Reading a binding surface: an antibody Fv on a TonB C-terminal domain

The surface covered here is a compact patch where several pieces of the target meet. One part is the loop L28 to P31, with helical residues on either side, including N25, S26, G32 and L35. Beside it runs the end of a strand, R110 to R112, continuing into the chain's last residues, M113 and Q114. A second loop, E68 to E71, forms the far edge. The patch mixes nonpolar side chains (L28, Y30, L35, M113) with charge: R112 is positive and E71 negative.

The target is a TonB C-terminal domain-containing protein from Hymenobacter; the sequence may be one domain of it. The binder is an antibody Fv with a heavy chain (HC) and a light chain (LC). Structures and binding changes alike are computed here, not measured, so whether any design really binds is unknown.

Target sequence: MLPRFWQQTDTARRRESHQFYHFINSQLKYPGNTLRAGIDGILYVHLTIAATGAVSQAMIKRRELKAEGGEDSYAEKGYADLDAEVLRVARFLRFQPNGAATDTITIAYRFRMQ
Starting binder, HC then LC: VH: QVQLQHSGGGLEQPGGSLRISCAASGFTFTKVSMSWVRQAPGKGLQWVSTITKGRGETHYADSVRGRFTVSRDTSKNMVYLQMNSLRVEDTALYYCVKTERLYLFWGQGTLVTVSS VL: DIQMTQSPATLSVSPGETVTLSCRASQSLEDDLAWYRHKAGQAPMILVSGAAMRVSGAPARFSGSGYGTEFTLTITSLQSEDFAVYYCLQSNEKRTTFGQGTKVEVK

Residues are numbered sequentially along each chain. In the starting model, HC covers the E68 to E71 loop, L35 and the chain end, while LC covers L28 to P31. Each trial changes the parent sequence, meaning the best design so far.

Trial 1 combines two HC substitutions, G26→K in CDR-H1 and Y103→W in CDR-H3. Is this variant predicted to be the better binder?

Prediction: No, far worse; the parent sequence stays. In the parent, G26 has only a marginal contact with the target's G70 and E71, while Y103 lies against Y30, L35 and M113. The variant has no reliable modelled placement, so its contacts cannot be compared. Tryptophan is bulkier than tyrosine and may not fit this site, but the pair cannot show which substitution does the harm.

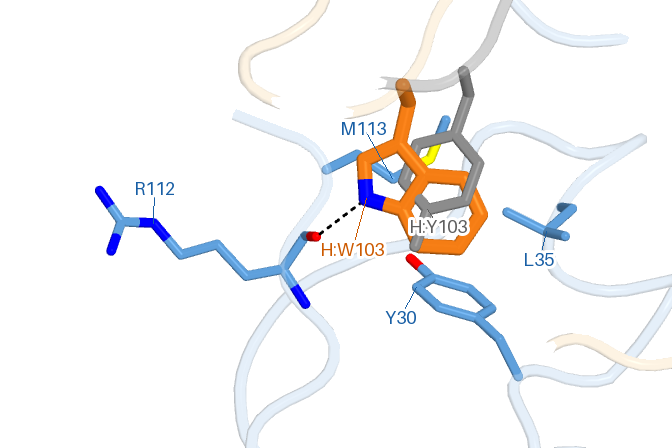
HC Y103→W near the target's Y30, L35, R112 and M113, with the old side chain gray, the new one orange and the target's residues blue. Throughout, dashed lines are the polar contacts of just the one model drawn; only those that persist from model to model count as bonds in the text.

Trial 2 pairs HC V32→Y in CDR-H1 with HC Y103→E in CDR-H3. Are these substitutions favourable or unfavourable for binding?

Prediction: Strongly unfavourable; the parent sequence stays. V32 rests on the target's G69, and Y103 on Y30, L35 and M113. Again the model settles on no dependable pose for the variant. A likely reason is that glutamate puts a negative charge where the parent has an aromatic ring among largely nonpolar neighbours, though V32→Y may contribute.

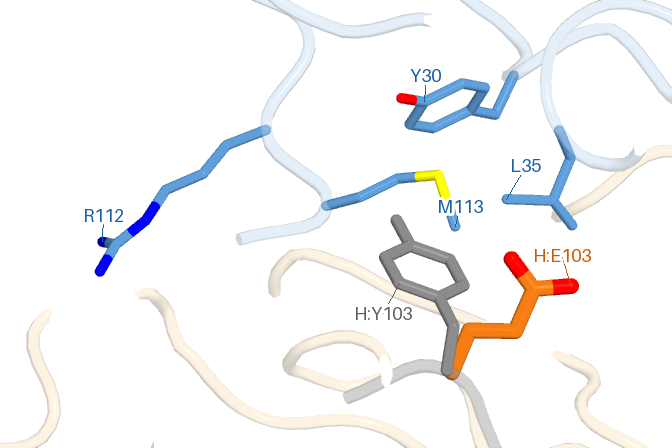
HC Y103→E, laid onto the earlier design's pose, near the target's Y30, L35, R112 and M113.

Trial 3 makes HC T28→I in CDR-H1 and HC Y103→F in CDR-H3. Imagine a binder that differs from the parent sequence only by this pair. How would its affinity compare?

Prediction: Higher affinity, so both substitutions are carried forward. F103 touches the same target residues as Y103 did: Y30, L35 and M113. I28 loses the slight contact that T28 had with G69 and G70, while the unchanged LC A52 gains one with S26. One inference is that phenylalanine keeps the ring but sheds a polar hydroxyl in a mostly nonpolar spot. The share owed to T28→I is unknown.

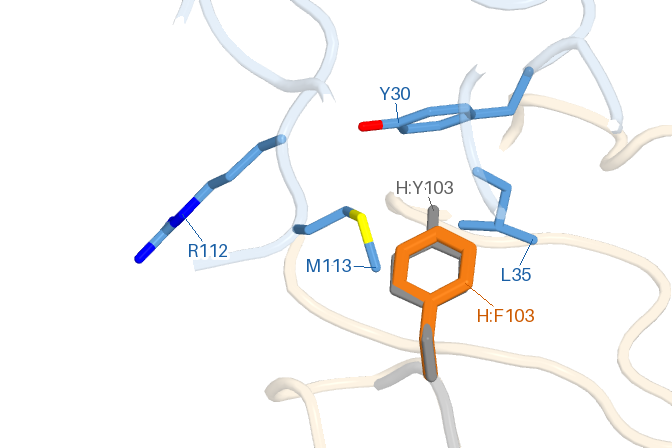
HC Y103→F near the target's Y30, L35, R112 and M113.

Trial 4 joins HC F27→L in CDR-H1 to LC S56→G in CDR-L2. Is the variant worth synthesizing if the goal is tighter binding?

Prediction: No, it probably binds far worse; the parent sequence stays. F27 makes only slight contact with the target's G69 and G70. S56 does more: its backbone hydrogen-bonds with the backbone of Y30, it sits against P31, and its side chain hydrogen-bonds to the backbone of G32. The variant's pose is too uncertain to compare. Glycine has no side chain to make that last bond, which may matter, but F27→L is not ruled out.

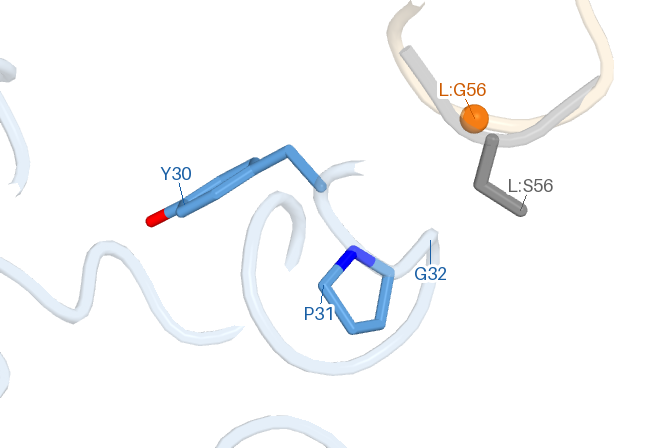
LC S56→G near the target's Y30, P31 and G32.

Trial 5 changes HC F27→S in CDR-H1 and HC E100→L in CDR-H3. Could this pair weaken the interaction with the target?

Prediction: Unlikely; binding should stay about the same, and the parent sequence is kept. E100 touches the target's M113 and hydrogen-bonds to Q114. L100 gives up that bond but lies against G69, M113 and Q114. S27 keeps a slight contact with G69 only, and LC M53 newly reaches N25. A fair inference is that added nonpolar contact roughly offsets the lost hydrogen bond.

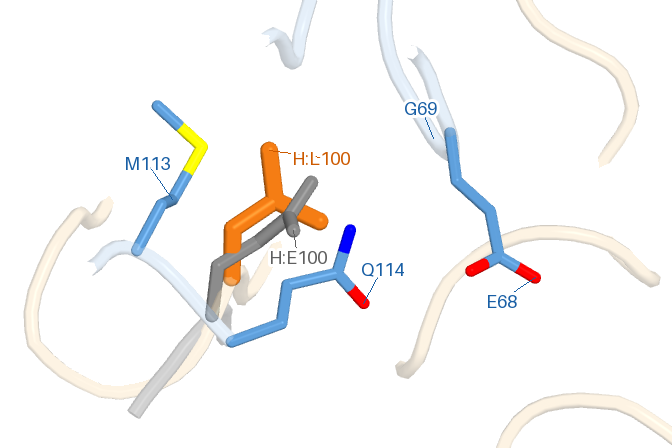
HC E100→L near the target's E68, G69, M113 and Q114.

Trial 6 introduces HC F27→I in CDR-H1 and HC F103→Y in CDR-H3, the latter restoring the starting residue. Is this variant predicted to be the better binder?

Prediction: No, far worse; the parent sequence stays. Y103 still meets the target's Y30, L35 and M113, just as F103 does. I27 keeps a slight contact with G69 but loses G70. Elsewhere, HC V2 gains contact with E71 and LC M53 loses K29. The returning hydroxyl may be poorly suited to this nonpolar spot, but these small contact changes do not explain so large a drop.

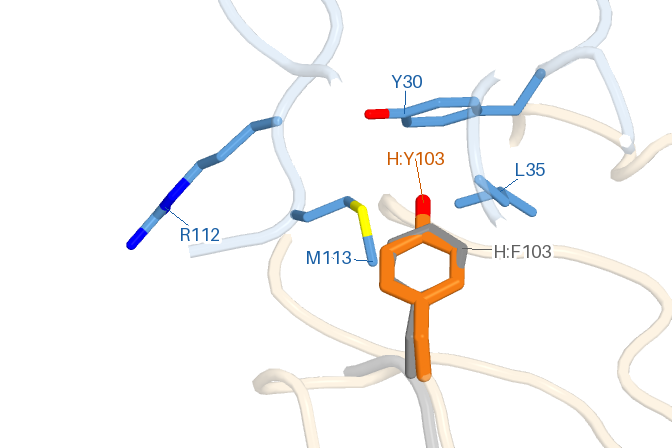
HC F103→Y near the target's Y30, L35, R112 and M113.

Trial 7 combines HC E100→L in CDR-H3 with LC A52→V in CDR-L2. Are these substitutions favourable or unfavourable?

Prediction: Favourable, and both are carried forward. L100 touches the target's M113 and Q114, replacing E100's contact with M113 and its hydrogen bond to Q114. V52 reaches N25 as well as S26, where A52 met S26 alone. HC V2 also gains contact with E71, and LC M53 with N25. The larger nonpolar side chains plausibly help by covering more surface. E100→L looked neutral beside F27→S, so its own effect remains unsettled.

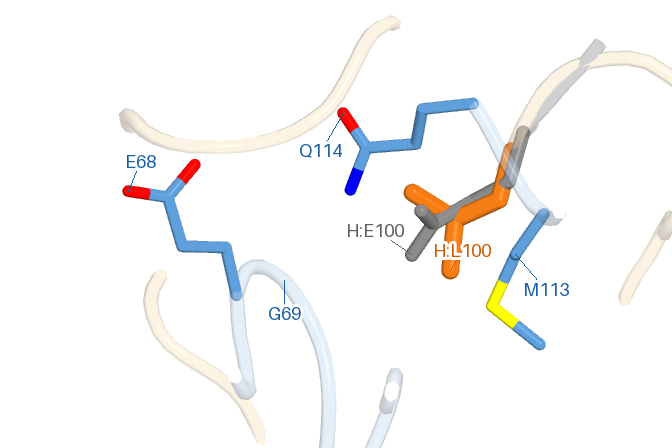
HC E100→L near the target's E68, G69, M113 and Q114.

Trial 8 makes HC L100→I in CDR-H3 and LC S56→R in CDR-L2. Imagine a binder that differs from the parent sequence only by this pair. How would its affinity compare?

Prediction: Much lower affinity; the parent sequence stays. I100 keeps M113 but loses Q114. R56 retains the backbone hydrogen bond with the target's Y30 and the contact with P31, and adds G32. The side chain of HC R101 also gains a hydrogen bond to the backbone of Q114. With so much preserved, the contacts do not account for the size of the loss, nor do they say which substitution causes it.

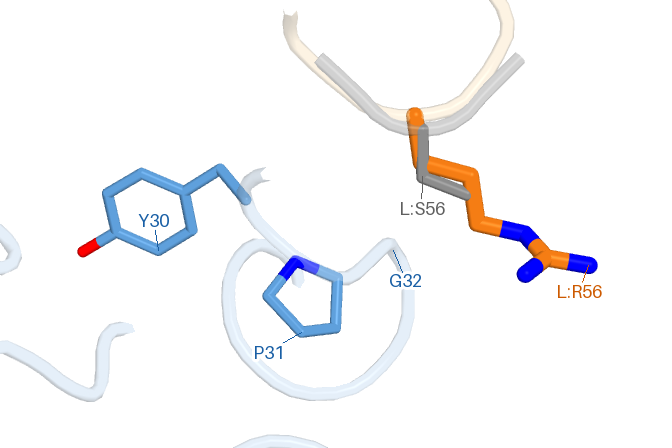
LC S56→R near the target's Y30, P31 and G32.

Trial 9 places two leucines in CDR-L2: LC V52→L and LC S56→L. Is the variant worth synthesizing if the goal is tighter binding?

Prediction: No, it probably binds far worse; the parent sequence stays. V52 lies against the target's N25 and S26, while S56 holds its backbone hydrogen bond with Y30 and touches P31. The variant yields no trustworthy pose, so what replaces these contacts is unknown. Both leucines are bulkier than the residues they replace, and crowding is one possible reason.

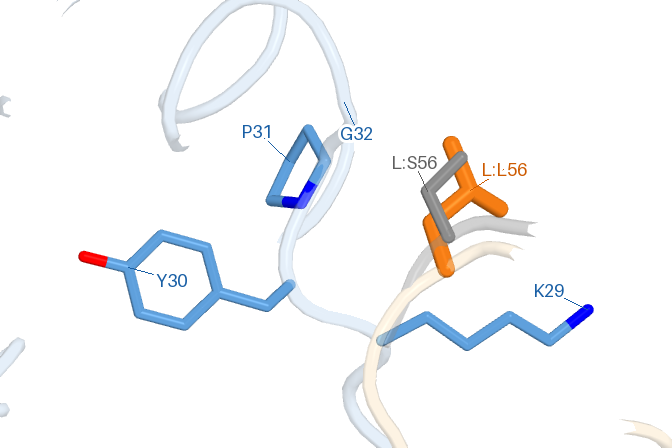
LC S56→L near the target's K29, Y30, P31 and G32.

Trial 10 pairs HC R101→K in CDR-H3 with LC V55→I in CDR-L2. Could it weaken the interaction with the target?

Prediction: Yes, it likely weakens it; the parent sequence stays. R101 touches the target's R112, M113 and Q114, with its positive charge close to that of R112. K101 keeps M113 and Q114, and its side chain hydrogen-bonds to the backbone of Q114. I55 still meets Y30, as V55 did. LC D32 gains a salt bridge with R112, but HC K53 loses its hydrogen bond to Q114 and HC L100 its contact there. Those losses may outweigh the gains.

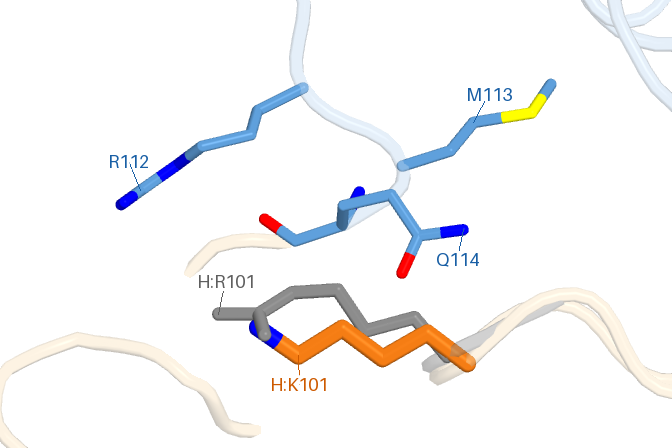
HC R101→K near the target's R112, M113 and Q114.

Trial 11 changes HC F27→Y in CDR-H1 and HC R101→L in CDR-H3. Is this variant predicted to be the better binder?

Prediction: No, far worse; the parent sequence stays. F27 contributes only slight contact with the target's G69 and G70, whereas R101 touches R112, M113 and Q114. No dependable pose emerges for the variant. Leucine does remove the positive charge near R112, yet in this pair that brings no predicted benefit, and the contacts cannot say why.

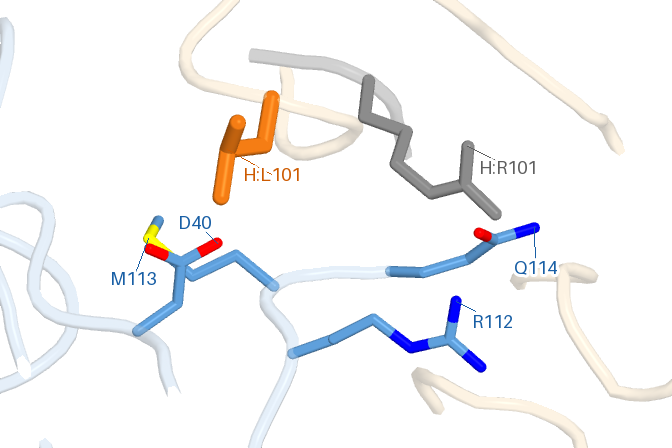
HC R101→L near the target's D40, R112, M113 and Q114.

Trial 12 brings HC G26→R in CDR-H1 together with HC F105→V in CDR-H3. Are these substitutions favourable or unfavourable?

Prediction: Unfavourable; the parent sequence stays. R26 makes only faint contact with the target's G70, E71 and S73, and no salt bridge with E71 appears. F105 rests on L35, but V105 has no lasting contact. The simplest inference is that the smaller valine gives up nonpolar contact, although G26→R may also cost something.

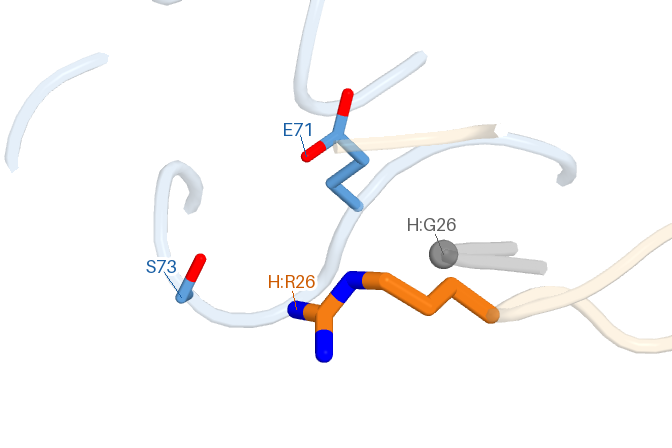
HC G26→R near the target's E71 and S73.

Trial 13 makes HC F29→I in CDR-H1 and HC R101→G in CDR-H3. Imagine a binder that differs from the parent sequence only by this pair. How would its affinity compare?

Prediction: Higher affinity, so both substitutions are carried forward. Neither F29 nor I29 holds a lasting target contact. R101 touches the target's R112, M113 and Q114; G101 only grazes M113 and Q114. Meanwhile, LC D32 gains a salt bridge with R112. Glycine removes a positive charge from beside R112, which probably helps, though the part played by F29→I is unresolved.

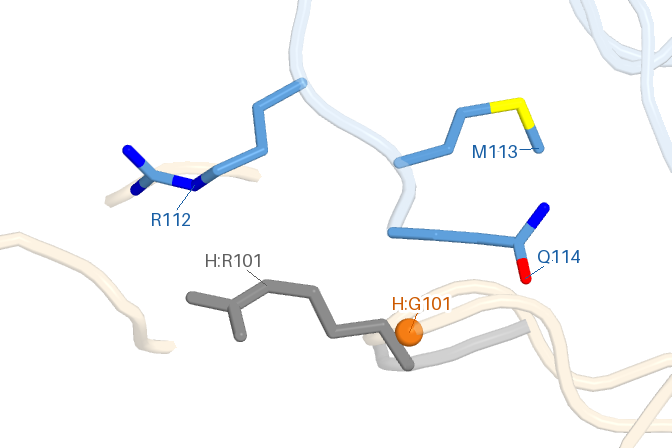
HC R101→G near the target's R112, M113 and Q114.

Trial 14 combines HC G26→D in CDR-H1 with HC F103→Y in CDR-H3. Is the variant worth synthesizing if the goal is tighter binding?

Prediction: No, it probably binds far worse; the parent sequence stays. D26 sits against the target's E71, negative beside negative. The backbone hydrogen bonds from HC Q1 and V2 to E71 disappear, along with V2's other contact there. Y103 keeps Y30, L35 and M113. Repulsion between the two acids is a reasonable inference, but F103→Y may share the blame.

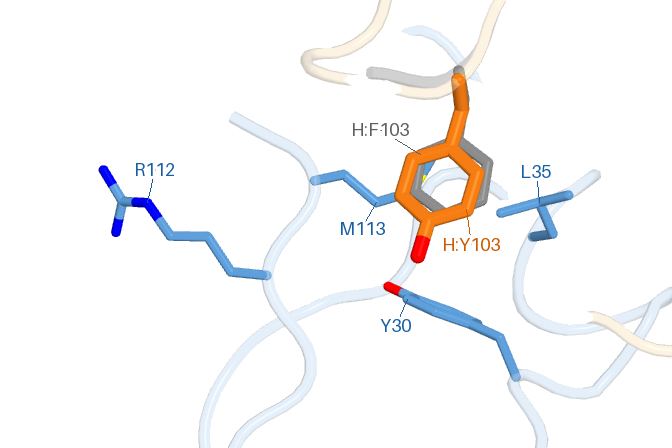
HC F103→Y near the target's Y30, L35, R112 and M113.

Trial 15 joins HC F27→W in CDR-H1 to LC V52→L in CDR-L2. Could this pair weaken the interaction with the target?

Prediction: Yes, it likely weakens it; the parent sequence stays. W27 adds G70 to F27's slight contact with G69. L52 meets the target's H22 and N25, where V52 meets N25 and S26. HC Q3 gains E71 and HC F105 gains M113, but the backbone hydrogen bonds from HC Q1 and V2 to E71 are lost, as is V2's other contact there. Losing those bonds may cost more than the new contacts return.

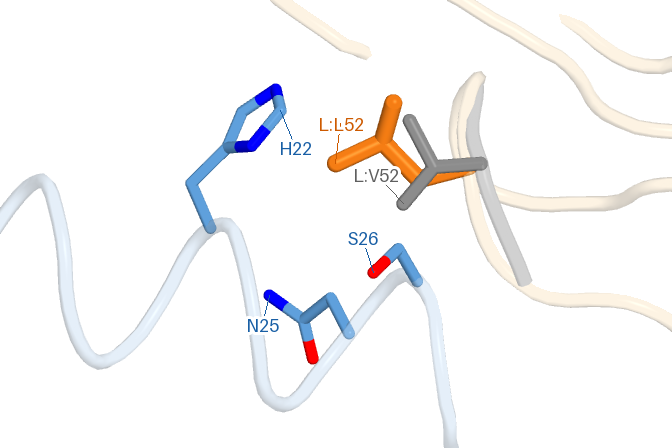
LC V52→L near the target's H22, N25 and S26.

Trial 16 makes two substitutions in CDR-H3: HC L100→G and HC F103→Y. Is this variant predicted to be the better binder?

Prediction: No, far worse; the parent sequence stays. L100 lies against the target's G69, M113 and Q114, and F103 against Y30, L35 and M113. The variant has no pose firm enough to compare. Glycine strips away leucine's nonpolar side chain, a plausible source of loss, but the two effects cannot be separated.

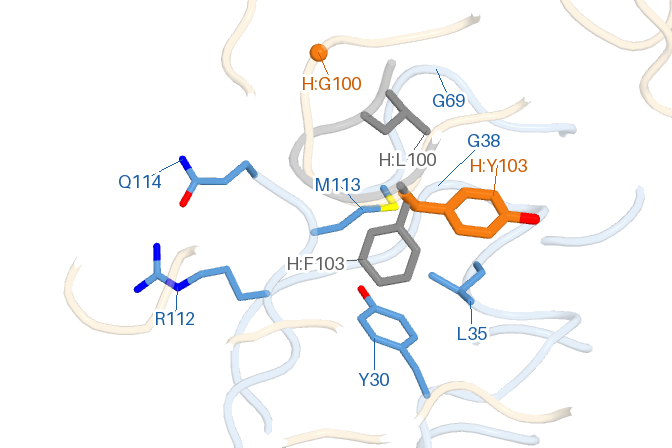
HC F103→Y and HC L100→G near the target's Y30, L35, G38, G69, R112, M113 and Q114.

The overall best is therefore the design from trial 13. It carries HC T28→I, F29→I, E100→L, R101→G and Y103→F, plus LC A52→V, and is predicted to bind far better than the starting design.

Final binder, HC then LC: VH: QVQLQHSGGGLEQPGGSLRISCAASGFIITKVSMSWVRQAPGKGLQWVSTITKGRGETHYADSVRGRFTVSRDTSKNMVYLQMNSLRVEDTALYYCVKTLGLFLFWGQGTLVTVSS VL: DIQMTQSPATLSVSPGETVTLSCRASQSLEDDLAWYRHKAGQAPMILVSGAVMRVSGAPARFSGSGYGTEFTLTITSLQSEDFAVYYCLQSNEKRTTFGQGTKVEVK

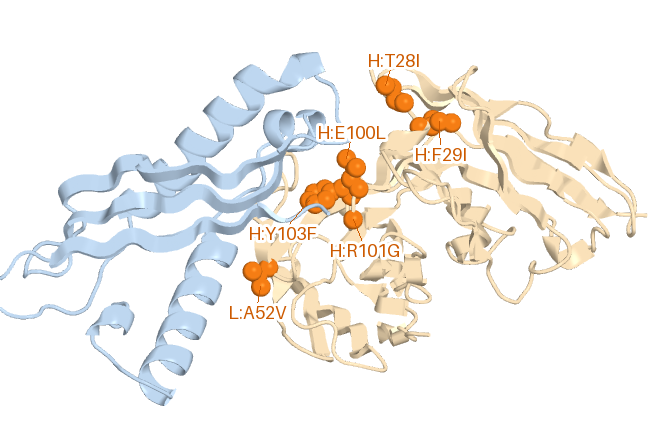
The whole final complex, with the target pale blue, the binder pale orange, and the side chains that differ from the start shown as orange spheres.

What does this target want from a binder? In CDR-H3, the predictions favor nonpolar side chains facing Y30, L35 and M113. Phenylalanine is the best-supported choice at HC 103: the variants with tryptophan, glutamate or tyrosine there all fare far worse than their parents, though each carries a second substitution. Leucine suits HC 100, and phenylalanine at HC 105 supplies contact with L35. At HC 101, glycine does better than arginine, lysine or leucine, again with partners involved.

At the E71 edge, the backbone hydrogen bonds from HC Q1 and V2 look worth protecting. Glycine at HC 26 is the safer choice, since the variants with lysine, arginine or aspartate all lose ground. HC 27 offers little contact to build on, and no substitution tried there comes with a predicted gain.

In LC, the backbone hydrogen bonds of R54 and S56 with Y30 anchor CDR-L2, while M53 and V55 add nonpolar contact. Small residues look best at two positions: valine at 52, where both leucine variants fall behind, and serine at 56, where glycine, arginine and leucine all appear in much weaker variants. Acidic D31 and D32 suit R112, forming salt bridges with it in the final model.

The predictions advise against placing positive charge beside R112, negative charge beside E71, or polar groups in the nonpolar pocket around HC 103. Because every trial changes two residues at once, these remain leads to test one substitution at a time.